The binder covers a largely helical, hydrophobic face of a STAS domain-containing protein from Methylophilus, with polar and charged side chains scattered within and around it. The structures here are computed models, so every effect on binding is a prediction rather than a measurement.

Target sequence: MINTNEARCALTFSGELNIYNVAETLAQIKAEMSKTLPIYVDLSEVDEADAAGLQILMAIRLHTLSHGLAFQLENPSEAVMALIELSDMAGFFGVTQVLTDIAA

Starting binder, 91 residues: MSKFLLILFKLLAKLVKKKAKRNPEKRKLAKEFLEEAKRQYEELAKKTGDKEYAEIAKEAKKAIKEIDDDDDDDEEPPTAEAIDAFDDFFD

Predicted complex (target, then binder):
Amino acid sequence: MINTNEARCALTFSGELNIYNVAETLAQIKAEMSKTLPIYVDLSEVDEADAAGLQILMAIRLHTLSHGLAFQLENPSEAVMALIELSDMAGFFGVTQVLTDIAA
Amino acid sequence: MSKFLLILFKLLAKLVKKKAKRNPEKRKLAKEFLEEAKRQYEELAKKTGDKEYAEIAKEAKKAIKEIDDDDDDDEEPPTAEAIDAFDDFFD
């Protein structure tokens, strides 16, 4: 599900970000993602992710880099953060997960 | 679409492999992640007939073998290729 509000583009995902919905999710992102507003990815309802899910997040981040947009992952689960750490992409996603992991 | 996913997966797999080679305690988890990705993309390739998903599974298999069998620590991620594929996908 993708929601754009006045000051930002909020991408909200429910259930699993996985291989079984990756093509549909990318097509939806391509059709709906803002080229001018900051992009916030709300992962609060995503409790499992796989390689395809991580590829979706990479696609969003590349979009924001290409358009000079601010990017933020919100509420990533422990499973999602583990995948980000496994791939050493904390810097790529601009997350402060090291501080979050320490503080949490 | 699947070509873009292939390029992203190549980057992801290289990053996971690099992390696992530098951090032995992460190798089991890295292999499990890549094995599951391989299985999933093989299934998707069969269901869709799209050979690019089979190529993704092949990249996963390659990365799994390289964690243990190859002393290749200096590979750079294909970031420029990912940017080019991004333009194709988001145009």

The binder's first helix lies across target Q55, M58 and A59 and reaches M89. Its second helix covers target I19, A51, L83 and L86, while its fourth runs from target K30 to L62 and S66. All mutations are in the binder, and each variant is compared with the parent sequence, the best design up to that point.

In M1I+F89H, the original methionine lies against target L26 and A27, and the phenylalanine meets target L26 and K30, with a backbone hydrogen bond to K30. For this variant, binding probably persists unchanged, so the parent sequence stays. I1 finds target A23 and L26, while H89 keeps only the hydrogen bond, which needs no particular side chain.

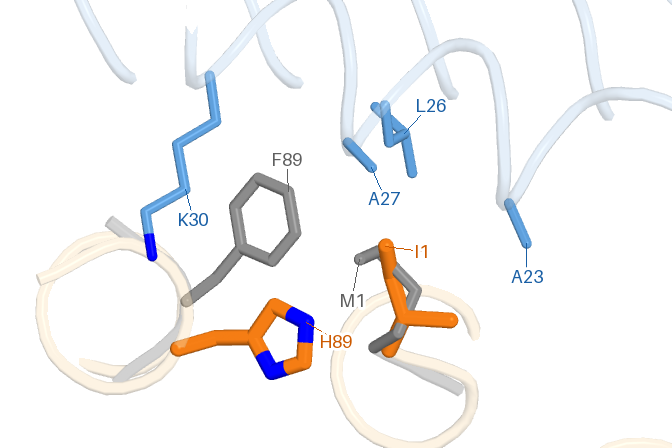
M1I+F89H beside target A23, L26, A27 and K30, with old side chains in gray, new ones in orange and target residues in blue. Here and below, any dashes link polar atoms that lie close in one sampled model; the text follows the consensus of the predictions, so the two can differ.

L15F+F86E replaces a leucine resting on target S87 and M89 and a phenylalanine against target L62, H63, S66 and H67. The binding outlook is likely positive, and both mutations enter the parent sequence. F15 extends the hydrophobic contact to target F92. E86 stays against target L62 and H63 and hydrogen-bonds to H63 and S66, so a carboxylate plausibly suits this partly polar patch. Either mutation could be responsible.

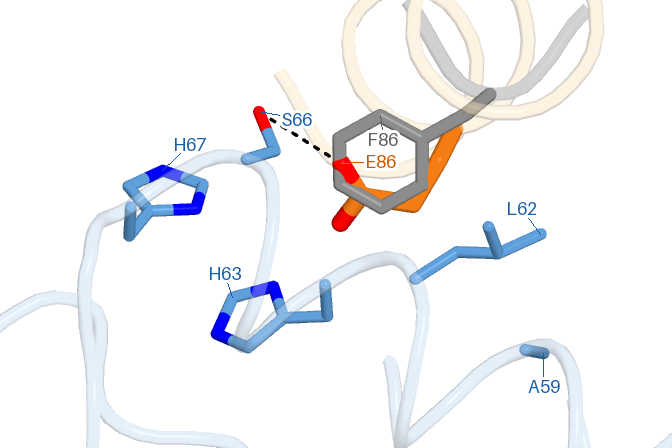
F86E with target A59, L62, H63, S66 and H67.

K18R+D87R changes a lysine with no lasting hold on the target and an aspartate hydrogen-bonded to target S66. The pair is predicted to be binding-neutral and is not kept. R18 only brushes target D88 and R87 only grazes target S66, suggesting that the aspartate's bond is dispensable.

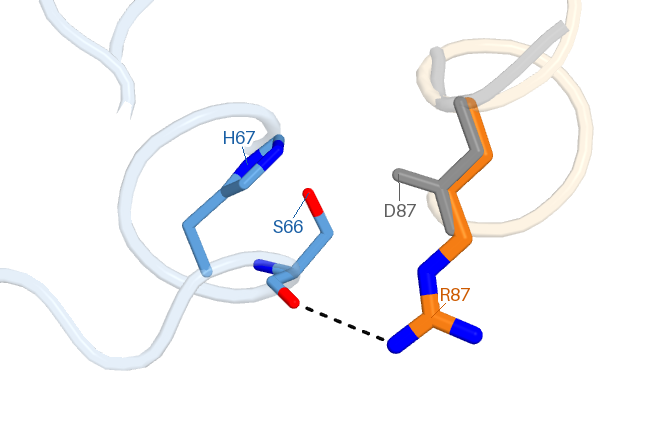
D87R near target S66 and H67.

In L8F+F89N, the leucine sits on target Q55, M58 and A59, and F89 on target L26 and K30. Binding probably deteriorates sharply, and the variant is dropped. F8 additionally reaches target L62, but N89 disengages, and binder F4, F15 and A82 lose target A59, F92 and L62, respectively. A larger ring in the middle of the interface may unseat its neighbors, though the asparagine could share the blame.

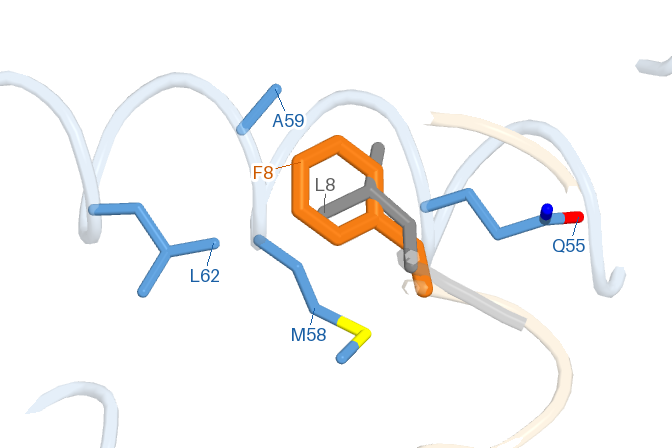
L8F among target Q55, M58, A59 and L62.

F33I+D91Q alters a ring that covers target A51, L83 and L86, and a terminal aspartate salt-bridged to target K35. The outlook for binding is likely negative, leaving the parent sequence in place. I33 no longer reaches target A51, and Q91 gives up the ion pair for a glancing contact with target K30. Poorer filling of the hydrophobic patch, the missing charge, or both may be the cause.

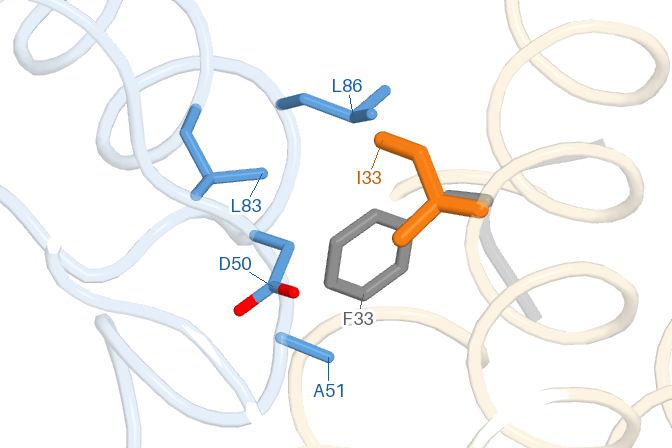
F33I with target D50, A51, L83 and L86.

L12V+F15W acts on the first helix, where L12 touches target A51, L54 and M58, and F15 touches target S87, M89 and F92. The combination is expected to be binding-neutral and is set aside. V12 shifts to target L54, Q55 and M89, while W15 keeps the old partners and adds target D88. The larger side chain may offset the smaller one a helical turn away.

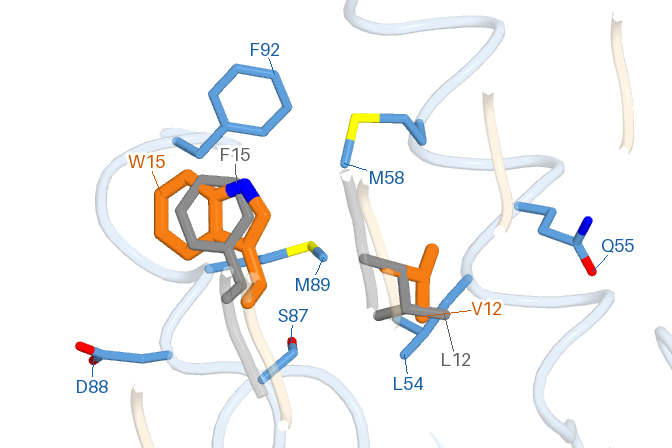
L12V+F15W against target L54, Q55, M58, S87, D88, M89 and F92.

In M1W+F90A, the methionine now lies by target A23 and L26, and the phenylalanine by target I29, K30 and M33. Binding probably holds steady, and the parent sequence is retained. W1 spreads onto target A27 and K30 as well, whereas A90 hardly reaches the target. Either the gain balances the loss, or neither end of the chain contributes much.

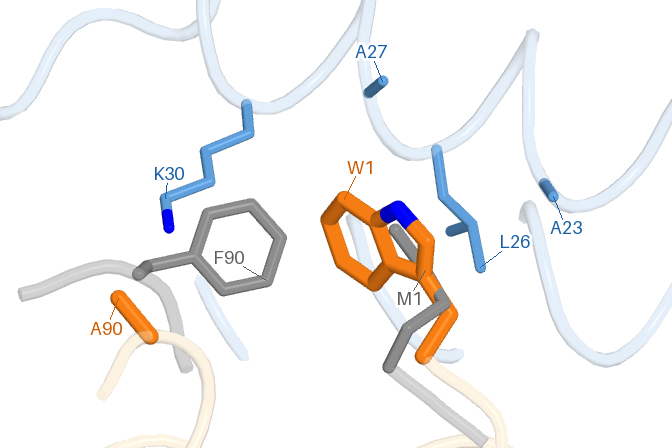
M1W+F90A near target A23, L26, A27 and K30, with the old binder laid onto the new pose.

F9V+L44K replaces a ring lying on target Q55 and a leucine against target I19. The binding outlook is likely unfavorable, so neither is kept. V9 scarcely reaches Q55, and binder L8 loses target A59. K44 still touches I19, but brings a charge beside a hydrophobic side chain. Both changes plausibly weaken the nonpolar cover of this region.

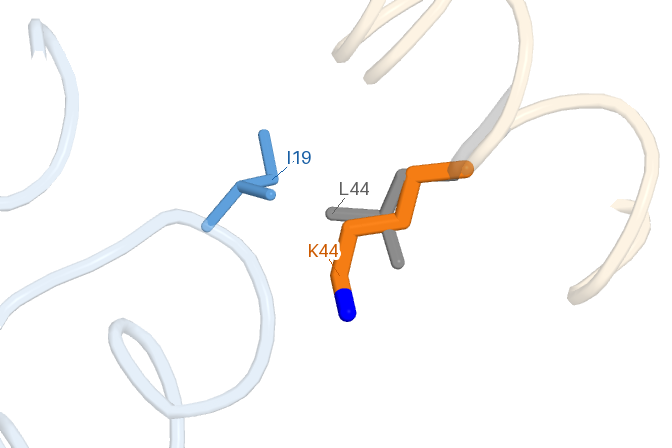
L44K next to target I19.

A37G+F89D changes an alanine in light contact with target A51, along with the ring at target L26 and K30. The pair is predicted to hinder binding and is discarded. Neither new residue engages the target, and binder A82, I83 and E86 lose contacts around target L62 and S66. Glycine may destabilize the second helix, while another acid in an already acidic tail may loosen the fourth.

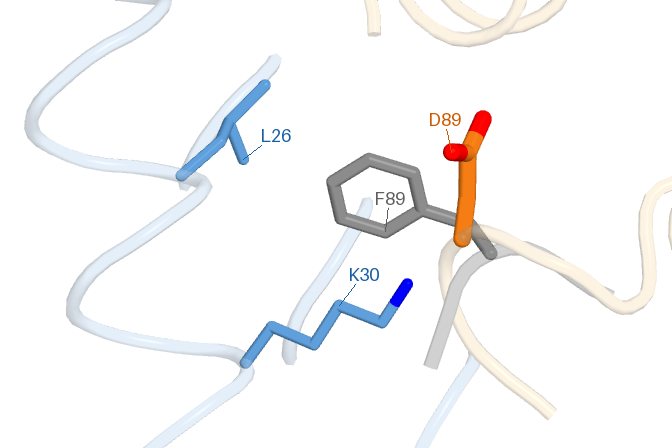
F89D beside target L26 and K30.

M1S+K18R swaps the methionine at target A23 and L26 and the unengaged lysine. Binding probably improves, and this becomes the parent sequence. S1 leaves the target, while R18 forms a salt bridge with target D88. The bridge is a tempting explanation, but K18R brought neither a bridge nor a predicted gain alongside D87R, so the serine or the combination may matter.

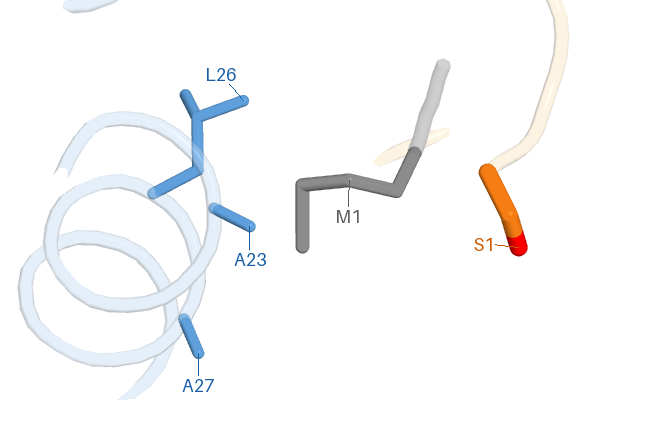
M1S near target A23, L26 and A27.

V16T+E86I+F89V+F90E changes a valine on target S87, the glutamate that touches target L62 and hydrogen-bonds to H63, and the two rings around target K30. The binding outlook is likely neutral, and the parent sequence stands. I86 keeps only target L62, V89 disengages, and T16 and E90 make marginal contacts. The contacts do not explain this tolerance, but it argues against losing F89 as the sole problem in the asparagine and aspartate variants.

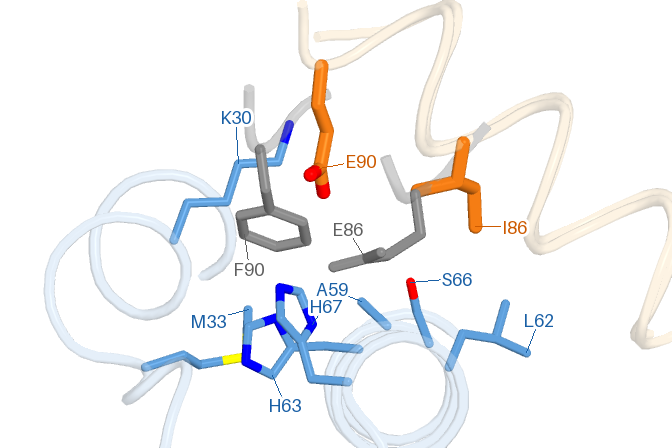
E86I and F90E with target K30, M33, A59, L62, H63, S66 and H67.

In F9Y+F33Y+I83R+F90W, the old side chains meet the target at Q55 (F9), at A51, L83 and L86 (F33), at S66 (I83), and at I29, K30 and M33 (F90). These mutations are predicted to hinder binding severely and are dropped. Yet every one of those contacts survives, with R83 adding target L65 and W90 adding target A59 and H63. A buried hydroxyl on Y33, a charge beside L65 or crowding by W90 could be costly, but the contacts identify no culprit.

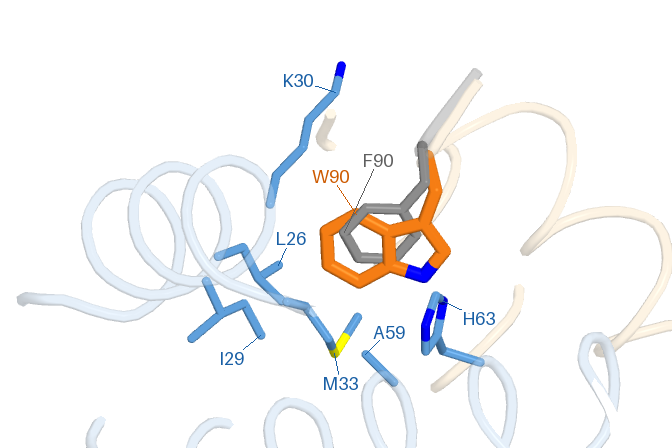
F90W among target L26, I29, K30, M33, A59 and H63.

K28E+D87R reverses the charges of a lysine that makes no stable target contact and the aspartate bonded to target S66. Binding probably stays the same, and the variant is not adopted. E28 remains free, and R87 hydrogen-bonds to the backbone of target S66. Position 87 again appears tolerant of either charge.

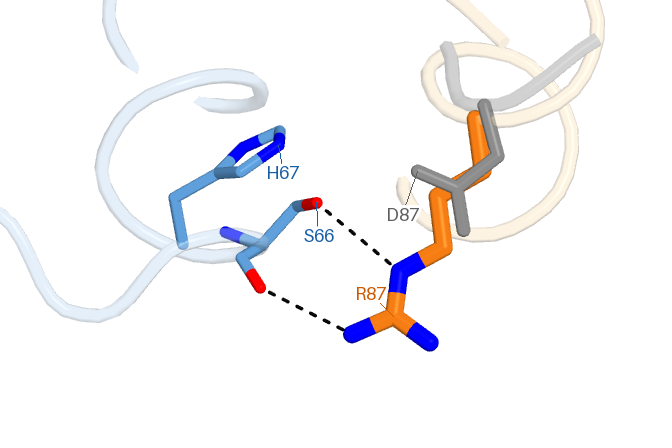
D87R alongside target S66 and H67.

L11V+R18E alters a leucine touching target M58 and F92 and the arginine paired with target D88. The outlook for binding is likely neutral, so the parent sequence keeps both original residues. V11 retains only M58, E18 makes no lasting contact, and binder F15 also loses target F92. Evidently the model can do without the D88 salt bridge, which further weakens it as the explanation for the earlier gain.

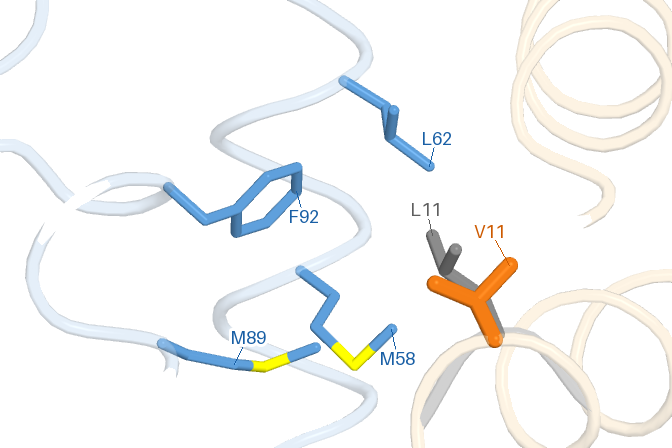
L11V with target M58, L62, M89 and F92.

In R22K+A30L+Q40D+I83L, the arginine is unengaged, the alanine grazes target L86, the glutamine touches target I19 and hydrogen-bonds to D50, and the isoleucine meets target S66. The set is predicted to help binding, and all four join the parent sequence. L30 now rests on target L86, and binder L83 reaches target L62 and L65 as well as S66. K22 stays free, while D40 keeps target I19 but sits near the like charge of D50. The added hydrophobic contact may outweigh that repulsion.

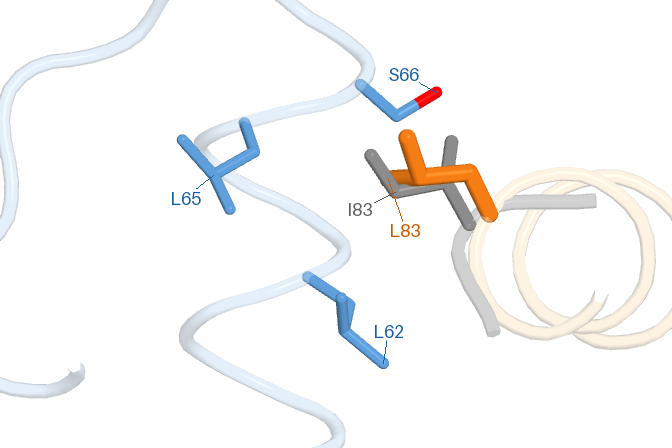
I83L against target L62, L65 and S66.

E36K+D72L replaces two acidic residues, in the second helix and a loop, neither of which holds the target. Binding probably improves, and both are carried forward. K36 just approaches target D50, L72 stays off the target, and binder R18 gains a hydrogen bond to the backbone of target D88. Direct contacts explain little here, but exchanging an acid for a base near target D50 and binder D40 may ease their repulsion.

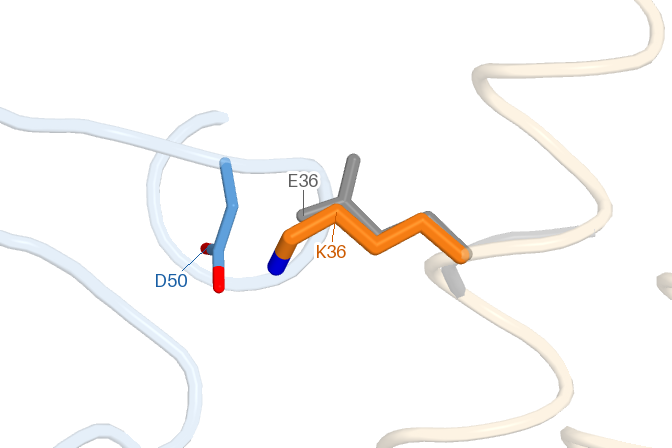
E36K near target D50.

This last variant is the best overall, with a confidently modeled interface and far better predicted binding than the start. It carries M1S, L15F, K18R, R22K, A30L, E36K, Q40D, D72L, I83L and F86E.

Final binder: SSKFLLILFKLLAKFVKRKAKKNPEKRKLLKEFLEKAKRDYEELAKKTGDKEYAEIAKEAKKAIKEIDDDDLDDEEPPTAEALDAEDDFFD

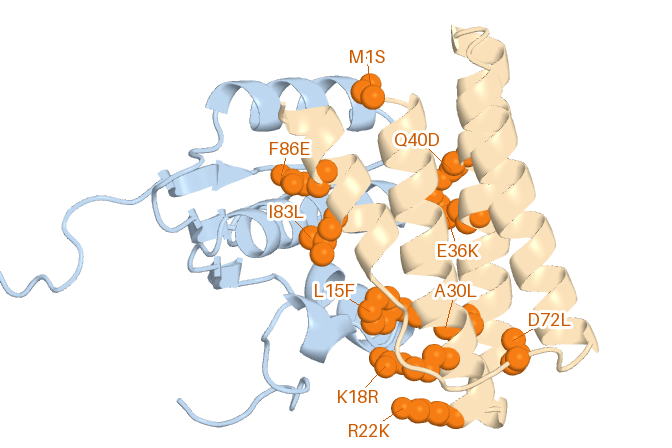
The final complex, with the target in pale blue, the binder in pale orange and side chains that differ from the start as orange spheres.

The predictions favor a well-fitted hydrophobic core, although no mutation was tested alone. On the binder's first helix, that means leucine at 8 over target M58 and A59, phenylalanine at 9 on target Q55, and an aromatic ring at 15 toward target M89 and F92. Binder F4, L5 and Y41, never varied, also hold this central region. The second helix does best with L30 and F33 over target L86 and its neighbors, and L44 on target I19. On the fourth, leucine at 83 suits target L62.

At the edges, the favored design matches polar partners: binder E86 with target H63 and S66, R18 with target D88, and K36 near target D50. The first two can be lost with little predicted cost, and binder positions 1, 87 and 90 tolerate very different side chains. The changes to treat warily are those found in the poorer variants: extra bulk at 8, smaller or hydroxyl-bearing residues at 9 and 33, glycine at 37, a positive charge at 44 or 83, asparagine or aspartate at 89, tryptophan at 90, and loss of the acid at 91.